Mutations of a minibinder against a Bacillota nucleotidyltransferase domain-containing protein

Target sequence: MEQAIWEELAEGMANILGDKLEAVILYGSYARGTQDAESDIDIALILRGKPDRNTADHLQDFLTDMDIKHGKLFSVVDIDADRFVRLQNVLPFYRNIQTEGVVLWKTA

Starting 66-residue binder: MSFSREFRRELLRIFREARRRAGGDLEPVEREFERLLDRELGEDPDDERRKRRARRLFREVIDELR

A model of the two together, with the target as the first chain:
Amino acid sequence: MEQAIWEELAEGMANILGDKLEAVILYGSYARGTQDAESDIDIALILRGKPDRNTADHLQDFLTDMDIKHGKLFSVVDIDADRFVRLQNVLPFYRNIQTEGVVLWKTA
Amino acid sequence: MSFSREFRRELLRIFREARRRAGGDLEPVEREFERLLDRELGEDPDDERRKRRARRLFREVIDELR
């Protein structure tokens, strides 16, 4: 079931990114429920600062493993947490994430 | 270095093709996989590690299909 996939994704990202991770947000066709068999899984990562090289490499390895395991492309964009808050009413892309996004994980 | 979205899409396409050919001739898929690595990754230490990891993953999938 897709819920198990979302939990696997969110837990893996949280383990890798630690305190830098503010939120994992599903958006696009999967968030709207309009996905088809060829749809990418669109993910916004809301981050506090840029991960170091080792963490970024680990995340890339994790995402590649997830792609192969689930036969779907996990299309991830990194968004700075402060920029997301400041520009949510300016940038249509950030507004769309806010209005239609499904929060898969959020820091306590 | 992070893999480009296009690289990951090509990699996924190759793994899908290998799965489609399960029980058949996988050599063309293996050649295509190596050509992708040679085209997209260089010879610096980081890319060599990534090639080794990708090859390990690909071999695991191929072994499951035999």

The site comprised an acidic helical stretch of the target (Arg53 to Ile68), the Gly71 to Leu73 loop, the following strand and nearby Asp40. The binder met it with its N-terminal loop and first and third helices. All structures and binding effects were computed and would need experimental confirmation. Each mutant was compared with the baseline, the best design up to that point. Residues belong to the binder unless labelled as the target's.

Mutant 1 carried p.Arg5Lys and p.Leu11Asn in the first helix. Arg5 had formed a salt bridge with target Asp40, packed against target Leu73 and hydrogen-bonded to target Ser75, while Leu11 only grazed target Thr64. The mutant was predicted to perform like the baseline, which was retained. Lys5 kept the packing and hydrogen bond but lost the salt bridge, suggesting that this bridge was dispensable. Asn11 remained peripheral.

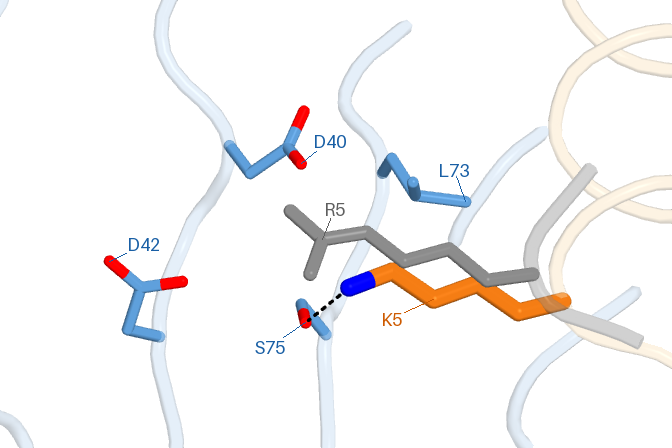
p.Arg5Lys near target Asp40, Leu73 and Ser75, with the old side chain gray, the new one orange and target residues blue. The close-ups each come from a single predicted structure, whose polar contacts are dashed; only those that persist from model to model count as bonds in the text.

Mutant 2 combined p.Arg8Lys and p.Arg9His. Arg8 had paired with target Asp67, packed on target Leu73 and hydrogen-bonded to the backbone of target Phe74; neighbouring Arg9 had paired with target Asp40. The modelled complex was destabilized, and no reliable binding mode emerged. Lysine lacks arginine's branched set of hydrogen-bond donors and histidine is mostly uncharged, so either could have been responsible.

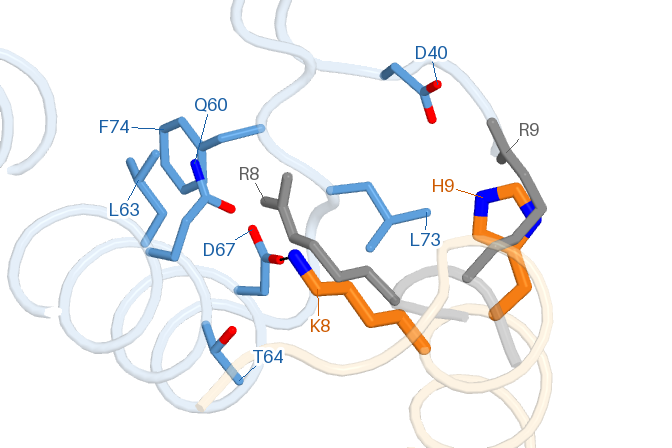
p.Arg8Lys and p.Arg9His near target Asp40, Asp67, Leu73 and Phe74.

Mutant 3 introduced p.Phe3Leu and p.Arg53Lys. Phe3, in the N-terminal loop, had rested on target Gln60 and hydrogen-bonded to it through its backbone. Arg53, in the third helix, had bridged target Asp61 and Asp65. The pair seemed to leave predicted affinity intact and was not adopted. Leu3 only brushed the target and Lys53 kept just the bridge to target Asp65, so the lost contacts apparently mattered little.

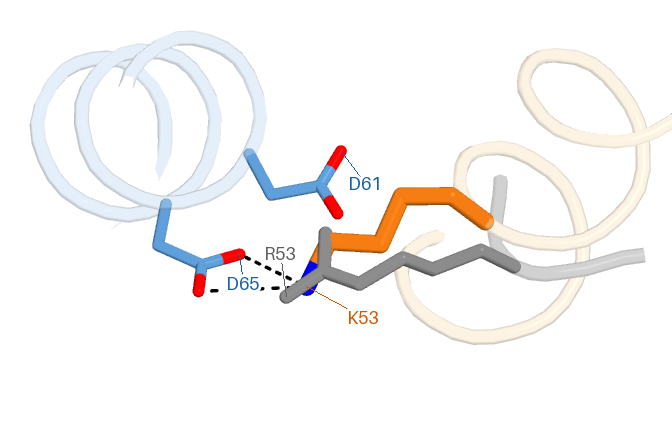
p.Arg53Lys near target Asp61 and Asp65.

Mutant 4 carried p.Arg9Leu alone, replacing a salt-bridge partner of target Asp40. It underperformed the baseline in the prediction and could not be placed with confidence. Leucine cannot pair with a carboxylate, which suggested that the charge at position 9 helped locate the helix.

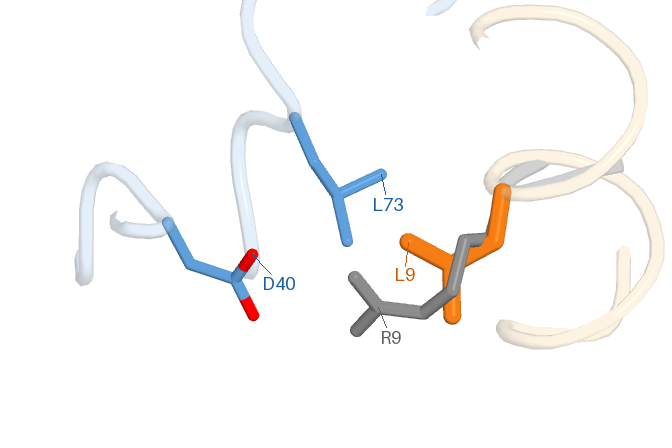
p.Arg9Leu near target Asp40 and Leu73.

Mutant 5 carried p.Arg8Leu, at the residue linking target Asp67, Leu73 and Phe74. When it was modelled, the complex was destabilized and its arrangement became uncertain. Leucine offers a nonpolar surface but neither charge nor side-chain hydrogen bonds, so packing alone was probably insufficient.

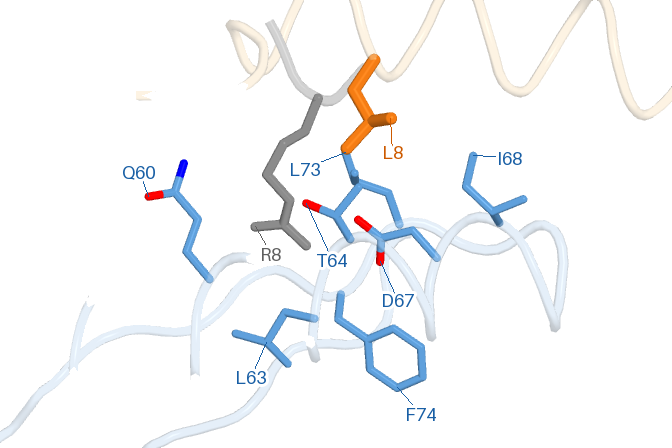
p.Arg8Leu near target Asp67, Leu73 and Phe74.

Mutant 6 placed an aromatic ring among the same target residues with p.Arg8Tyr. This seemed to diminish predicted affinity, again without a dependable pose. A hydroxyl on a rigid, neutral ring presumably could not serve both the carboxylate and the backbone as arginine had.

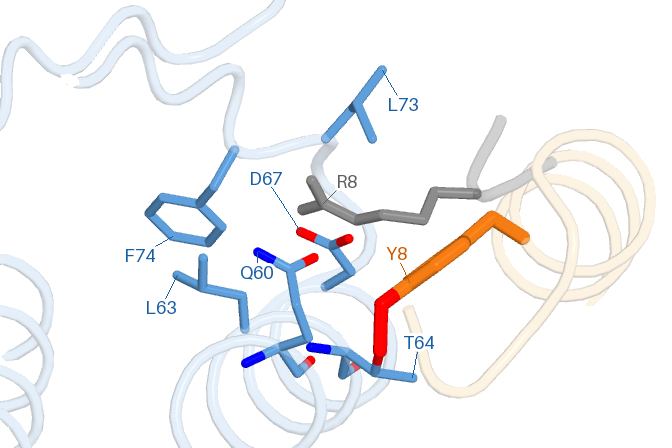
p.Arg8Tyr near target Asp67, Leu73 and Phe74.

Mutant 7 combined p.Arg19Asp and p.Asp46Glu. Arg19, in the first helix, had hydrogen-bonded to the backbone of target Ile68, and Asp46, in the third, had paired with target Arg53. The mutant was computed to fall below the baseline, with no trustworthy placement. Aspartate at position 19 removed a donor and added negative charge near an acidic surface, a plausible cause, although the longer Glu46 could also have contributed.

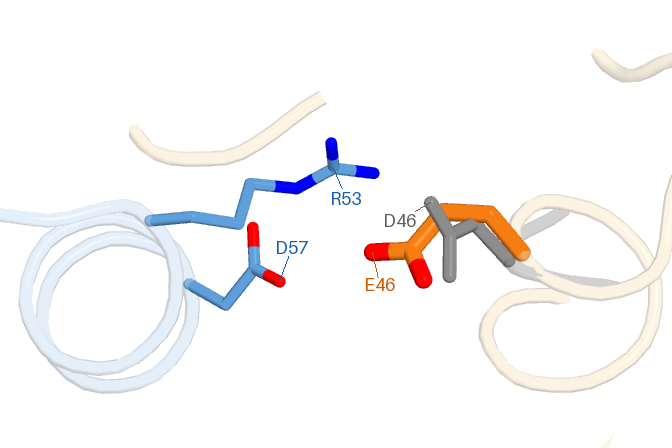
p.Asp46Glu near target Arg53 and Asp57, with the mutant laid onto the earlier design's pose.

Mutant 8 paired p.Phe3Leu with p.Ser4Asp in the N-terminal loop, where Phe3 had contacted target Gln60 and Ser4 had no persistent partner. The modelled complex was greatly stabilized, and this mutant became the baseline. Asp4 now packed on target Gln60, while Leu3 made no lasting contact. Arg8 gained packing on target Leu63 and Thr64, and Arg9 on target Leu73, although Arg5 lost its bridge to target Asp40. The first helix may have seated better, but neither mutation was tested alone.

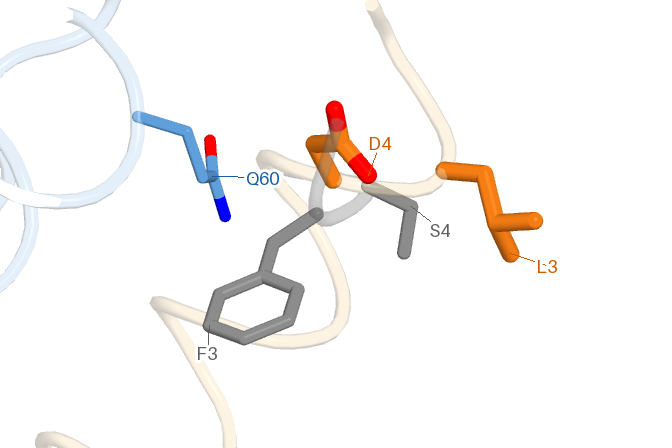
p.Phe3Leu and p.Ser4Asp near target Gln60, with the old binder laid onto the new pose.

Mutant 9 carried p.Phe15Met, changing a first-helix ring that lay against target Ile68. It appeared to diminish predicted affinity sharply, and the binder's position was no longer well defined. Methionine is also hydrophobic, so the breadth and rigidity of the ring probably mattered, either at the interface or in supporting the binder's fold.

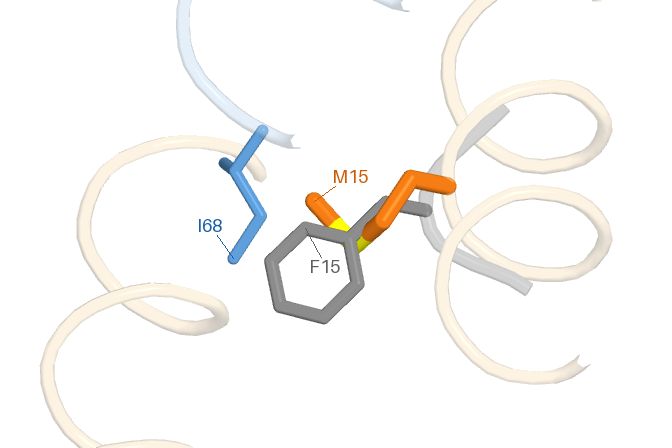
p.Phe15Met near target Ile68.

Mutant 10 introduced p.Met1Ser and p.Arg16Lys. Met1 had only skimmed target Asp78, and Arg16, in the first helix, had hydrogen-bonded to the backbone of target Gly71. The mutant was predicted to outperform the baseline and replaced it. Lys16 preserved the hydrogen bond and added packing on target Gly71, while Ser1 had no stable contact. These small differences did not clearly explain the gain.

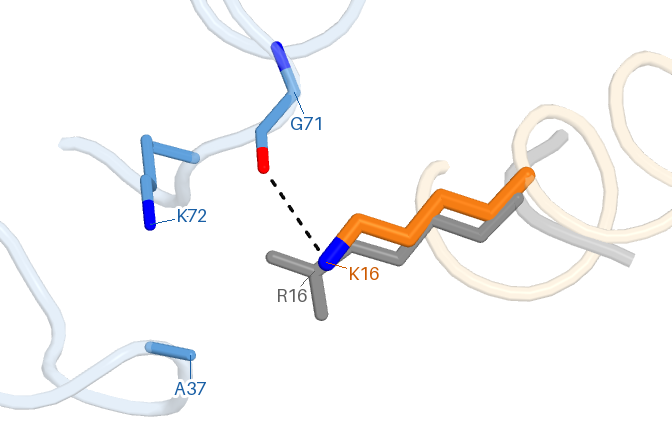
p.Arg16Lys near target Ala37, Gly71 and Lys72.

Mutant 11 combined p.Arg9Tyr and p.Leu12Lys. Arg9 had engaged target Asp40 and Leu73, and Leu12 had nestled against target Ile68, Gly71, Lys72 and Leu73. In the model, the complex was strongly destabilized and the binder shifted. Tyr9 made no sustained contact, while Lys12 reached target Asp40 and the backbone of target Glu38, keeping only target Leu73 of its former partners. Arg5 and Arg8 also lost packing. The new polar contacts apparently could not compensate for moving the helix from its seat.

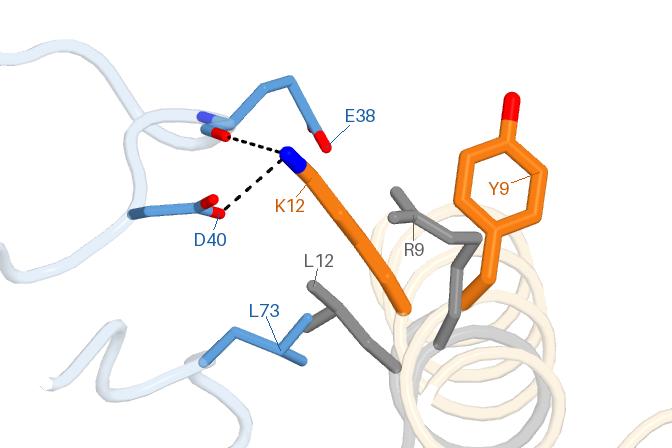
p.Leu12Lys and p.Arg9Tyr near target Glu38, Asp40 and Leu73, with the old binder laid onto the new pose.

Mutant 12 carried p.Arg8Met and p.Phe15Gln. Arg8 had by then touched target Leu63, Thr64, Asp67, Leu73 and Phe74, and Phe15 had covered target Ile68. The pair seemed to reduce predicted affinity greatly, leaving no credible pose. Loss of either the charge or the ring could have accounted for this, in line with the earlier single mutants.

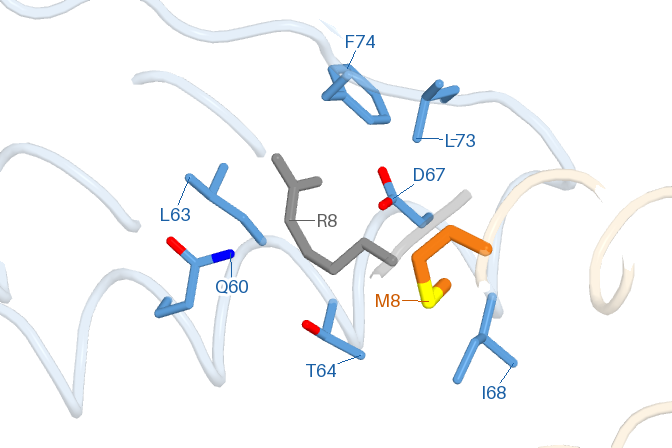
p.Arg8Met near target Leu63, Thr64, Asp67, Leu73 and Phe74.

Mutant 13 carried p.Leu3Tyr, at a loop residue that had no regular target contact. It far outperformed the baseline in the prediction and was carried forward. Tyr3 packed among target Ala56, Leu59, Gln60, Leu63, Val76 and Asp78 and hydrogen-bonded to the last, while Asp4 eased off target Gln60. The ring appeared to fill a largely nonpolar pocket between helix and strand. The original phenylalanine had not settled there, suggesting that the hydroxyl helped, although the neighbouring residues had also changed.

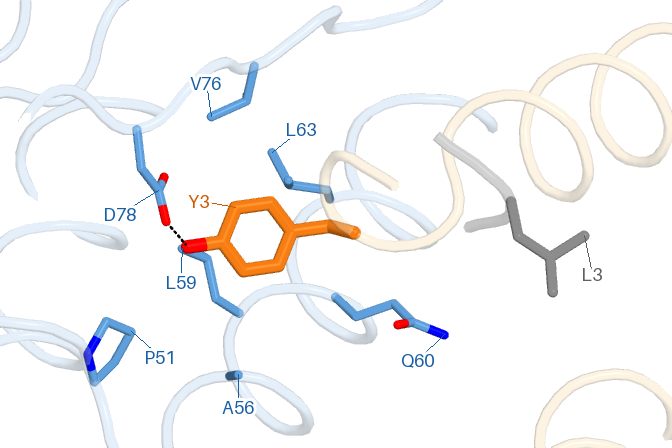
p.Leu3Tyr near target Ala56, Leu59, Gln60, Leu63, Val76 and Asp78, with the old binder laid onto the new pose.

Mutant 14 combined p.Asp4Phe and p.Arg8Ile. Asp4 had lightly touched target Gln60, whereas Arg8 had held its network around target Asp67 and Phe74. The modelled complex was severely destabilized, and no convincing arrangement was found. Losing arginine's polar contacts was the likelier cause, though an effect of the bulky Phe4 could not be excluded.

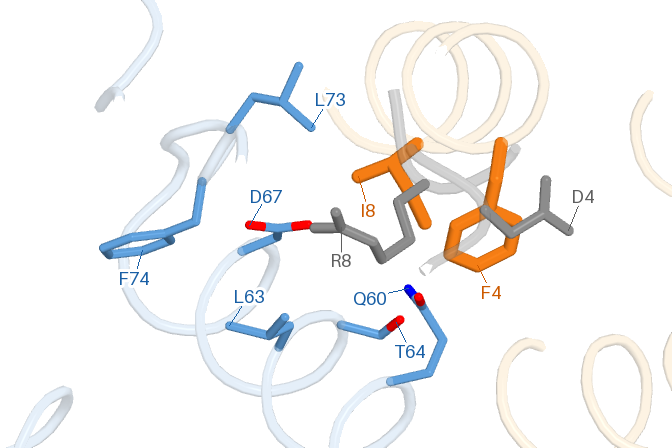
p.Arg8Ile and p.Asp4Phe near target Gln60, Asp67, Leu73 and Phe74.

Mutant 15 carried p.Leu57Arg, at a third-helix residue resting on target Ile68. The mutation seemed to lower predicted affinity. Arg57 still touched target Ile68, but Leu12 and Arg19 lost their packing on it and Arg53 lost its bridge to target Asp61. Arg50 gained a bridge to target Asp57, which apparently did not offset crowding the nonpolar cluster with a long, charged side chain.

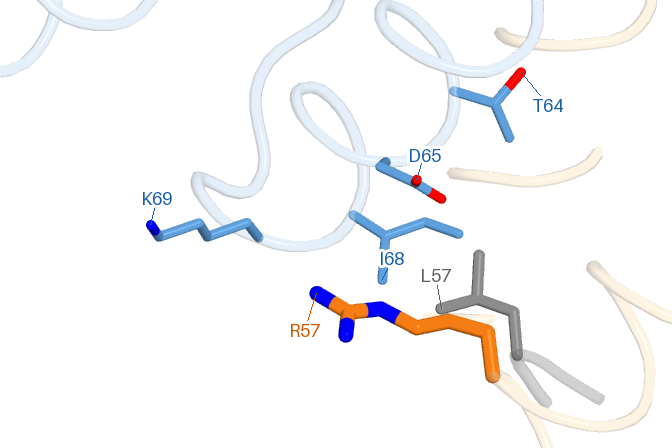
p.Leu57Arg near target Thr64, Asp65, Ile68 and Lys69.

Mutant 16 introduced p.Arg8Asn and p.Arg49Lys. Arg8 had spanned the target's helix and strand, and Arg49, in the third helix, had paired with target Asp61. The mutant was predicted to fall far short of the baseline. Asn8 hydrogen-bonded to target Gln60, Thr64 and Asp67 but no longer reached target Leu73 or Phe74. Lys49 lost its partner, and Tyr3 lost its hydrogen bond to target Asp78. Asparagine was probably too short, and lacked the charge, although the two mutations were not separated.

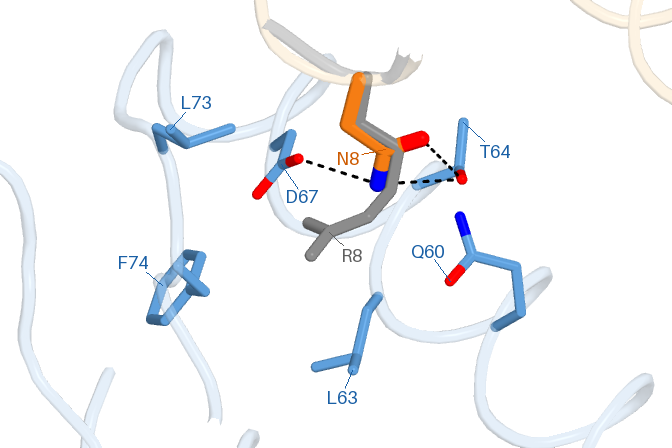
p.Arg8Asn near target Gln60, Thr64, Asp67, Leu73 and Phe74.

The best design overall was mutant 13, which differed from the start by p.Met1Ser, p.Phe3Tyr, p.Ser4Asp and p.Arg16Lys. It was predicted to bind far better than the starting binder, with a confidently modelled interface.

Final sequence: SSYDREFRRELLRIFKEARRRAGGDLEPVEREFERLLDRELGEDPDDERRKRRARRLFREVIDELR

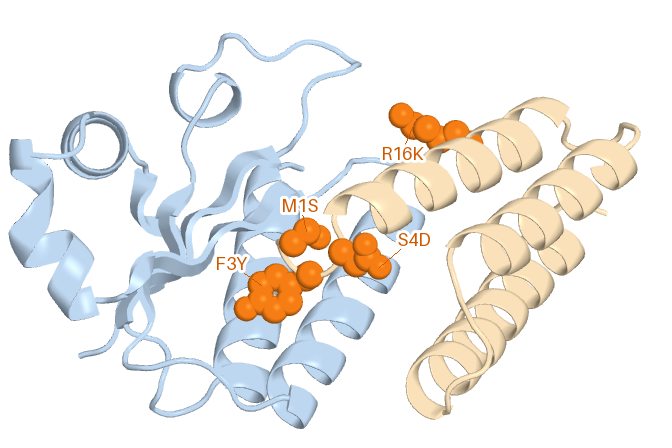
The final complex, with the target pale blue, the binder pale orange and side chains that differ from the start as orange spheres.

The predictions favored tyrosine at position 3, filling the pocket by target Leu59, Leu63 and Val76 and bonding to target Asp78. They favored arginine at position 8, joining target Asp67 to the backbone of target Phe74, and at position 9, facing target Asp40. Around target Ile68, they favored the nonpolar Leu12, Phe15 and Leu57, bordered by the hydrogen-bond donor Arg19. Arg49 and Arg53 complemented target Asp61 and Asp65, and lysine appeared acceptable at positions 5, 16 and 53. The changes to avoid, on these predictions, were replacing Arg8 or Arg9, removing the ring at position 15 and putting charge into the nonpolar cluster, with less certain evidence against an acid at position 19.